Redesigning a Nanobody Against an SMI1/KNR4 Family Protein

The target was an SMI1/KNR4 family protein from Gammaproteobacteria: MKNIIQLWEDNLLPIKDAIYFSNGRSFLCKIMDYPTLHIERNGEFDFSAFYEKNKDEVTDIDKFREIKLANNCYCCVGEGSYGSEGFVAYLDENKNLVWVLYSEESNPFINVSEYIPDIIIVESSSNIRLKININNPMDLELVV

The starting nanobody, numbered sequentially rather than by an antibody scheme, was: EVQLVESGGGLVQAGGSLRLSCVASGISIDELLVAWYRQPPGNERDWVATIDGGTTYYADSVKGRFTVSRDNAKNTLYLQMNSLEPEDTATYYCWDALRWIWGQGTLVTVSS

Structure prediction before any mutation:
Amino acid sequence: MKNIIQLWEDNLLPIKDAIYFSNGRSFLCKIMDYPTLHIERNGEFDFSAFYEKNKDEVTDIDKFREIKLANNCYCCVGEGSYGSEGFVAYLDENKNLVWVLYSEESNPFINVSEYIPDIIIVESSSNIRLKININNPMDLELVV
Amino acid sequence: EVQLVESGGGLVQAGGSLRLSCVASGISIDELLVAWYRQPPGNERDWVATIDGGTTYYADSVKGRFTVSRDNAKNTLYLQMNSLEPEDTATYYCWDALRWIWGQGTLVTVSS
């Protein structure tokens, strides 16, 4: 049985819209384009149970950009194997995963910057922009 | 083309005050995610202050002494700096995080 850290180390992510934390907790979080652009948050789910029933629902990832943050930790962004996927990851100072956001429909995330300490802005190739507090990513917001 | 232009820097004695301006052109300033940064001589740029969604945020080193504000009619972000200390000596920049655009900077020198 693999956890999110093992998948990340293998350059894989689960194909399920969520924020995955290194402590094993996972929270449903989906960027919706219909009827208008918005974010749905549908609570915590059991990653282990999902993975046991959906072992082939993983995507290979490619990193497009990684930046070092003011706190000496890192953020990186990129895509999955399918052209509509994107991810945003927060890594500790040793580049170990702290959390990762996966989106099946965002398109690749291609840009990341630190707006102010602990707040990053990421942008997908389809101009979806998120403002994310790295210490509380569940409060992410779309930026118009 | 979006541009940010800082002004208002100068030489001031410790304990003094200055007001910096950052004028945006090519876009309304309320469509930007701008912040004040500063670069002390020989050091990296450090975040100073931001106003975002009507809420102000400050680095610990400037809390209570600096005030950030925005005037949408003038398309300008302000930084009011009071009780200046020699450690506040730096080139001050405004920066738009969405477009990765820096202004040219304005130099503030605080003499003891």

All structures were computer models, and the binding outcomes drawn from them were predictions, not measurements.

Round 1 made the change V34I in the binder's CDR1, where valine only grazed target Y115. Under V34I, predicted binding to the target was better, and this design became the running best. The backbone of I34 formed a hydrogen bond to Y115, so the larger side chain may have helped indirectly, by adjusting how the loop sat.

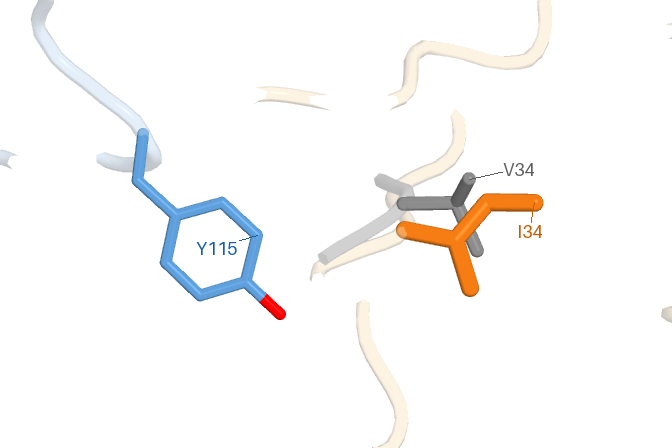
V34I beside target Y115, with the old side chain in gray, the new one in orange and the target in blue. Here and below, any dashes link polar atoms that lie close in one sampled model; the text follows the consensus of the predictions, so the two can differ.

Round 2 tried L98R in CDR3, where leucine rested against target V143. With L98R in place, the binder was predicted to outperform the running best, and the change was kept. R98 lay against target V143 and V144 and hydrogen-bonded to the V144 backbone, while its own backbone bonded to target R129. Arginine probably suited this end of the target chain because it combines a long nonpolar stem with a hydrogen-bonding tip. Elsewhere, binder Y37 moved its hydrogen bond from the backbone of target Y115 to that of E114, and binder W47 and T50 bonded to the Y115 backbone. Binder L33 lost contact with target I121, and binder D52 lost its salt bridge to target K131.

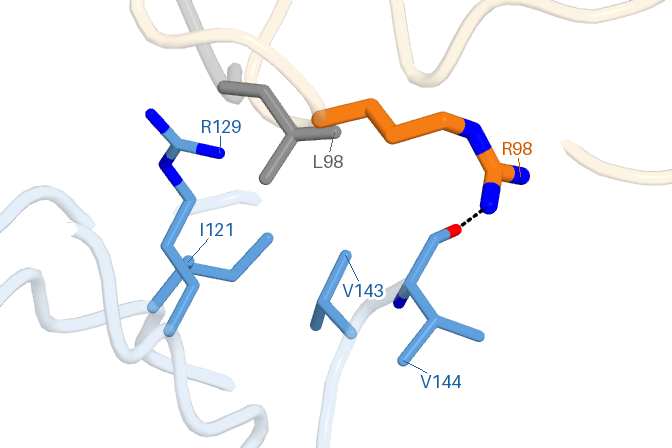
L98R with target I121, R129, V143 and V144.

Round 3 introduced R98W, replacing the arginine that touched target R129, V143 and V144. Predicted affinity after R98W was greatly reduced, so arginine stayed. The modeling gave no reliable placement from which to read contacts. A rigid, bulky ring may have been unable to fit where the flexible arginine had.

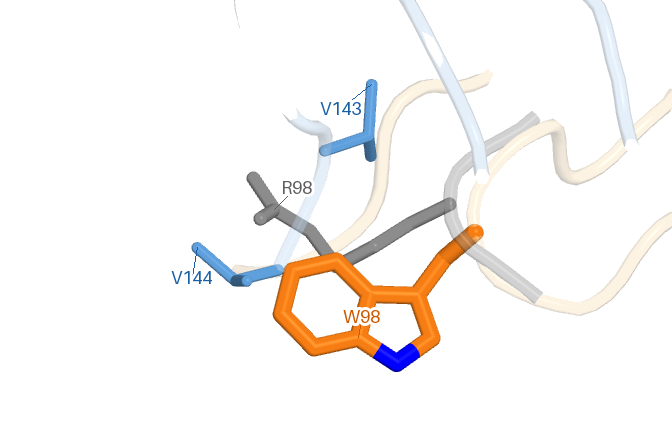
R98W with target V143 and V144.

Round 4 tested W100F in CDR3, where tryptophan by then covered target N111, V112, S113, I121, V122 and E123. With W100F in place, the binder roughly matched the running best in predicted binding, and the change was not adopted. Phenylalanine covered the same residues, suggesting that the smaller ring was enough for this strand surface. Binder A97 gained contact with target Y115, while the backbone bond from binder R98 to target R129 disappeared.

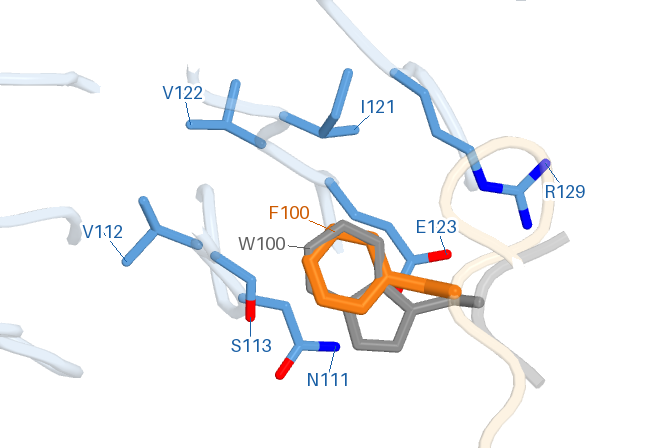
W100F with target residues including N111, S113, I121 and E123.

Round 5 combined E31N+W100F. E31, in CDR1, had no lasting contact with the target, and W100 lay across the target strands bearing S113 and I121. Under this pair, computed binding was worse, and neither change was kept. N31 also made no steady contact, F100 retained the tryptophan's partners, and binder A97 again met target Y115. Since W100F alone had been about neutral, E31N was the likelier cause, although the contacts did not show why.

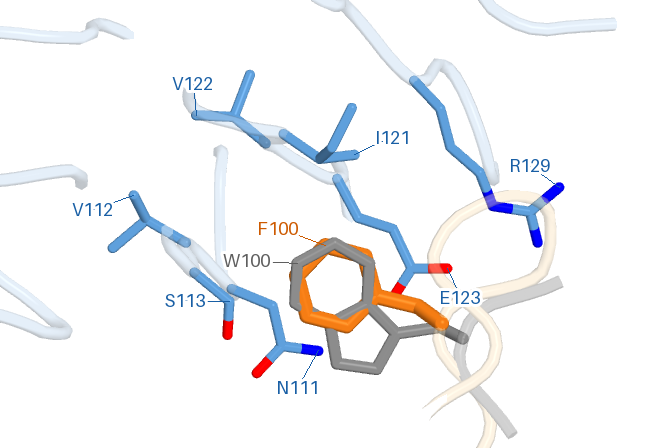
The W100F change of the pair, with target residues including V112, S113, I121 and V122.

Round 6 made Y57I in CDR2, where tyrosine leaned on target I116 and P117. With Y57I in place, the binder was predicted to fall far short of the running best, and tyrosine was retained. Isoleucine touched the same residues and binder A97 gained contact with target Y115, but binder D52 lost its hydrogen bond to Y115. The flat tyrosine ring may have supported an arrangement of CDR2 that a branched side chain could not.

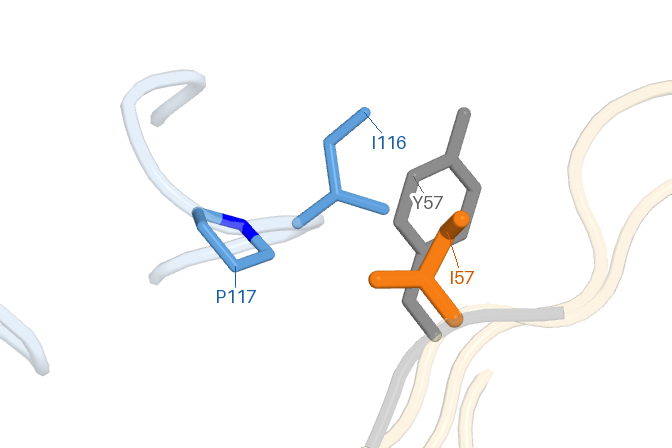
Y57I with target I116 and P117.

Round 7 tried A97V in CDR3, where alanine sat against target I121. Modeled affinity after A97V was sharply reduced, and the change was discarded. No dependable bound structure emerged. One possible reading was that the space beside the target strands had room for a methyl group but not for a branched side chain.

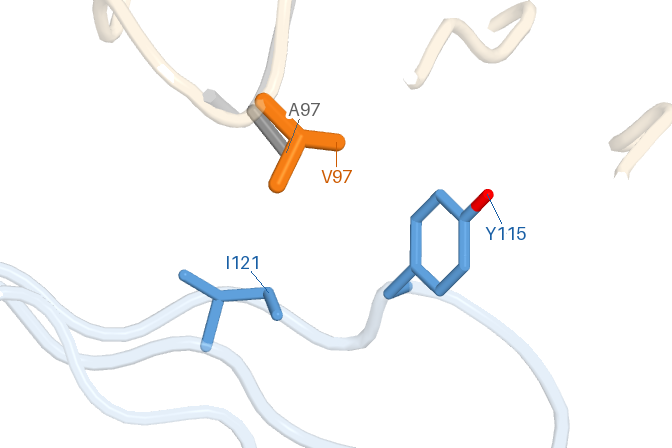
A97V with target Y115 and I121.

Round 8 paired L33Y+D52E, in CDR1 and CDR2. Both original residues pressed against target Y115, and D52 also hydrogen-bonded to it. Under L33Y+D52E, predicted binding was worse, so the running best stood. Y33 touched target Y115 and V143, while E52 stayed against Y115 but traded the hydrogen bond for a salt bridge to target K131. That trade may have been unfavorable, though the effects of the two changes could not be separated.

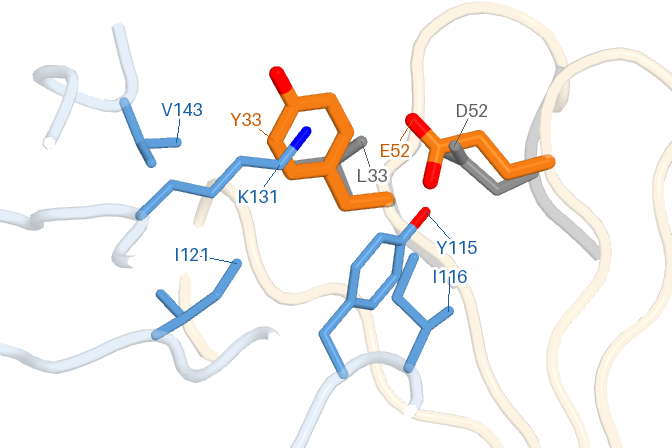
L33Y+D52E with target Y115, I116, I121, K131 and V143.

Round 9 introduced I34M+R98K. By then binder I34 only brushed target Y115, whereas binder R98 engaged target R129, V143 and V144. With both changes in place, the binder was expected to underperform the running best by a wide margin, and they were dropped. Lysine preserved the hydrogen bonds to R129 and V144 and the packing against V143, but no longer nestled against V144. Binder Y57 also lost target P117, while binder Y37 gained a hydrogen bond to target S113. Positive charge alone may not have replaced arginine's broad tip, but I34M could have contributed too.

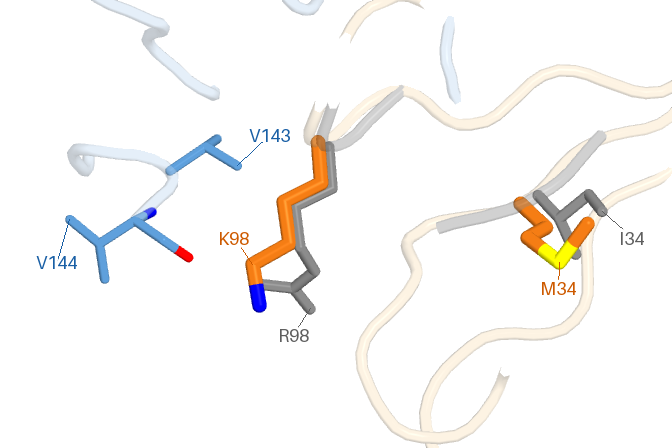
I34M+R98K with target V143 and V144.

Round 10 tested L33M+G53D. Binder L33 lay against target Y115, and G53 in CDR2 had no persistent partner on the target. Predicted affinity after L33M+G53D was improved, and both changes entered the running best. M33 still touched Y115 and D53 made no steady contact, so the contacts left the gain unexplained. Flexible methionine might have fitted the ring better, or aspartate might have restrained the loop, but neither was tested alone.

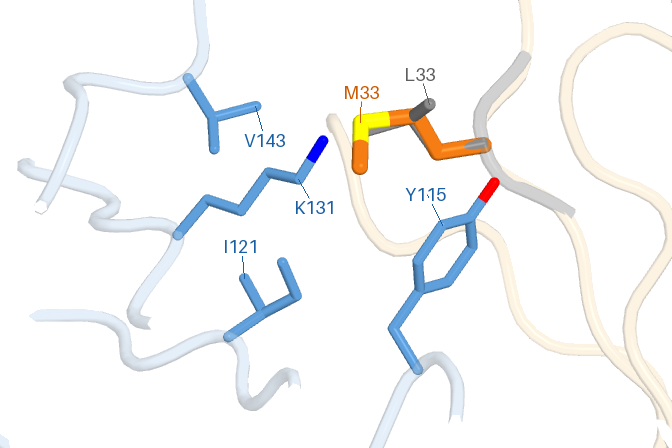
The L33M change of the pair, with target Y115, I121, K131 and V143.

Round 11 made D52F, replacing the aspartate that both touched and hydrogen-bonded to target Y115. Under D52F, modeled binding was worse, and aspartate stayed. Phenylalanine contacted target Y115 and I116, and binder A35 also reached Y115, but the hydrogen bond was gone. The added nonpolar contact apparently did not make up for the loss of a short, polar partner for the tyrosine.

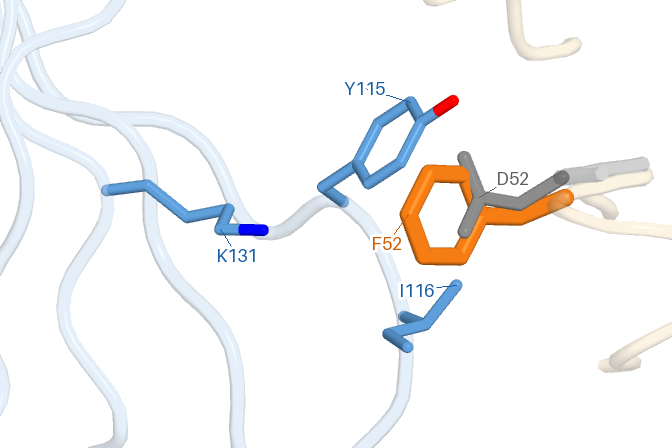
D52F with target Y115, I116 and K131.

Round 12 tried I34F, at a position that made only glancing contact with target Y115. With I34F in place, the binder was predicted to be about level with the running best, which kept isoleucine. F34 likewise hardly met the target. Its side chain probably lay away from the interface, where bulk beyond that of isoleucine brought no further benefit.

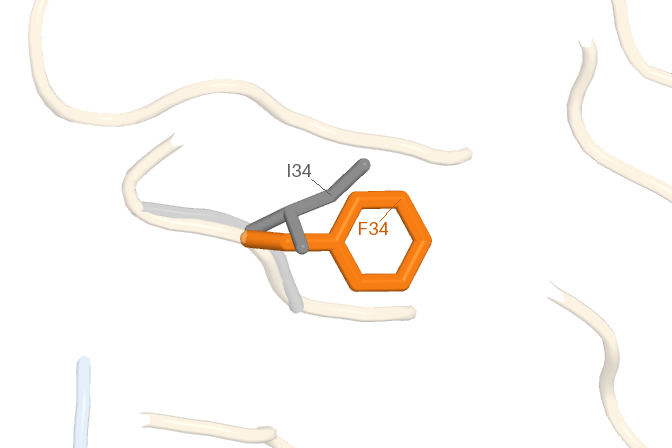
I34F, with no target residue near enough to be drawn.

Round 13 combined Y57F+R98H. Binder Y57 had rested on target I116 and P117, and binder R98 had contacted target R129, V143 and V144. Computed affinity after this pair was much reduced, and both changes were rejected. F57 kept the tyrosine's partners, and binder M33 gained contact with target K131. H98 held on to R129 and V143 but lost both the packing and the hydrogen bond at V144. Histidine's shorter reach was a plausible cause, although loss of the tyrosine hydroxyl could also have mattered.

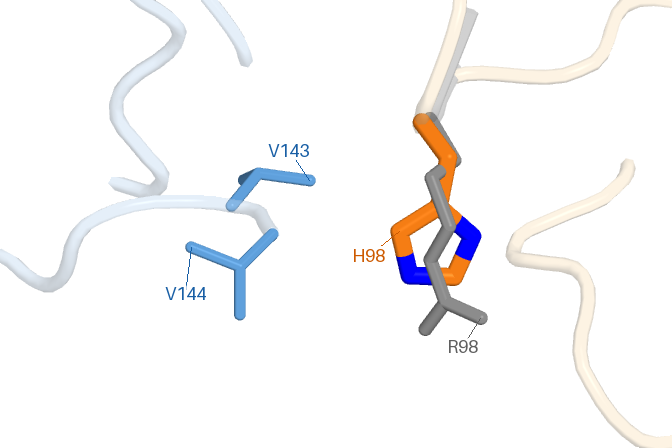
The R98H change of the pair, with target V143 and V144.

Round 14 introduced M33Q, where methionine lay against target Y115. Under M33Q, predicted binding was far worse, so methionine remained. Glutamine still touched Y115, but binder R98 lost its packing against target V143 and V144 and its backbone bond to target R129. A polar amide in place of a hydrophobic side chain of similar length seemed to have disturbed the interface beyond its own position.

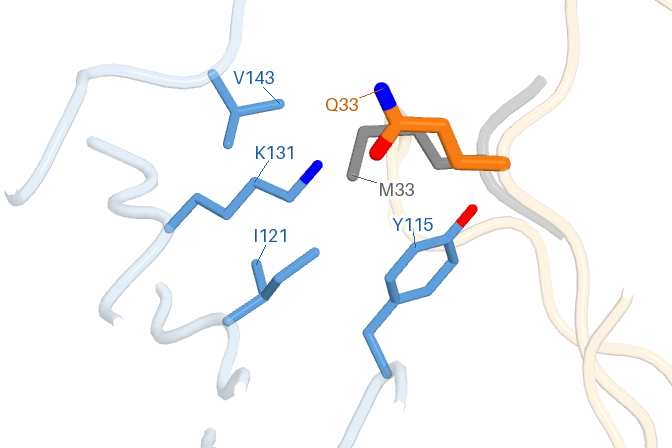
M33Q with target Y115, I121, K131 and V143.

Round 15 tested I29A+W100F. I29, in CDR1, made no sustained target contact, while W100 spanned target N111 to S113 and I121 to E123. With I29A+W100F in place, the binder was predicted to outperform the running best, and both changes were kept. A29 made no steady contact either, and F100 retained all the tryptophan's partners except V122. Binder W95 gained contact with target E114, and binder R98 lost its backbone bond to target R129. The neutral result for W100F on an earlier design pointed toward I29A or the combination, perhaps acting through the shape of CDR1, but the contacts did not settle the matter.

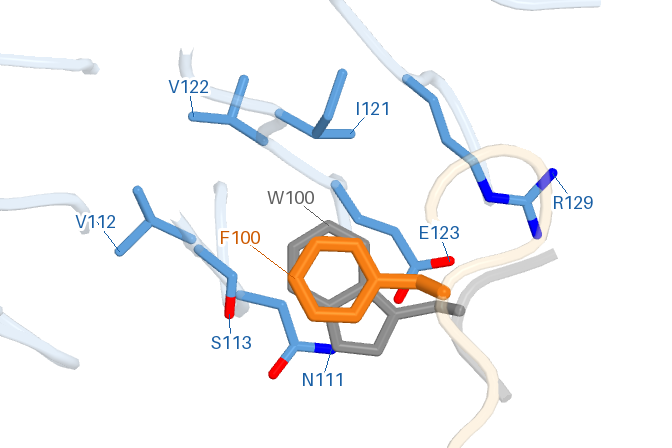
The W100F change of the pair, with target residues including N111, S113, I121, V122 and E123.

The best design overall carried I29A+L33M+V34I+G53D+L98R+W100F. It was predicted to bind far better than the starting nanobody, and its interface was modeled with confidence.

Its sequence was: EVQLVESGGGLVQAGGSLRLSCVASGISADELMIAWYRQPPGNERDWVATIDDGTTYYADSVKGRFTVSRDNAKNTLYLQMNSLEPEDTATYYCWDARRFIWGQGTLVTVSS

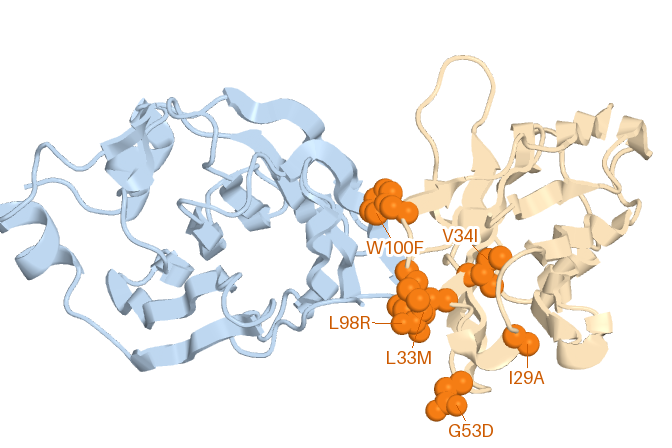
The whole final complex, with the target in pale blue, the binder in pale orange and the side chains that differ from the start as orange spheres.

Taken together, the predictions favored a binder that gathered around target Y115 and its strand. Binder M33, T50, D52, W95 and A97 all touched that tyrosine, while binder Y37, W47 and T50 hydrogen-bonded to the strand's backbone, although positions 37, 47, 50 and 95 were never varied. The preferred binder side chains were a flexible hydrophobic one at 33, a short hydrogen-bonding aspartate at 52 and a small alanine at 97. Around this center, the models favored tyrosine at 57 against target I116 and P117, arginine at 98 reaching target V143 and V144, and phenylalanine or tryptophan at 100 across the target strands bearing S113 and I121. At binder position 34, isoleucine improved on valine, and phenylalanine served about as well.

The predictions argued against glutamine at binder position 33, phenylalanine at 52, isoleucine at 57, valine at 97 and tryptophan at 98. Lysine and histidine at 98 also fared poorly, as did L33Y+D52E, but these were seen only in paired changes. Binder positions 29, 31 and 53 lacked steady target contacts yet figured in rounds that shifted predicted binding, so such positions could not be assumed to be neutral.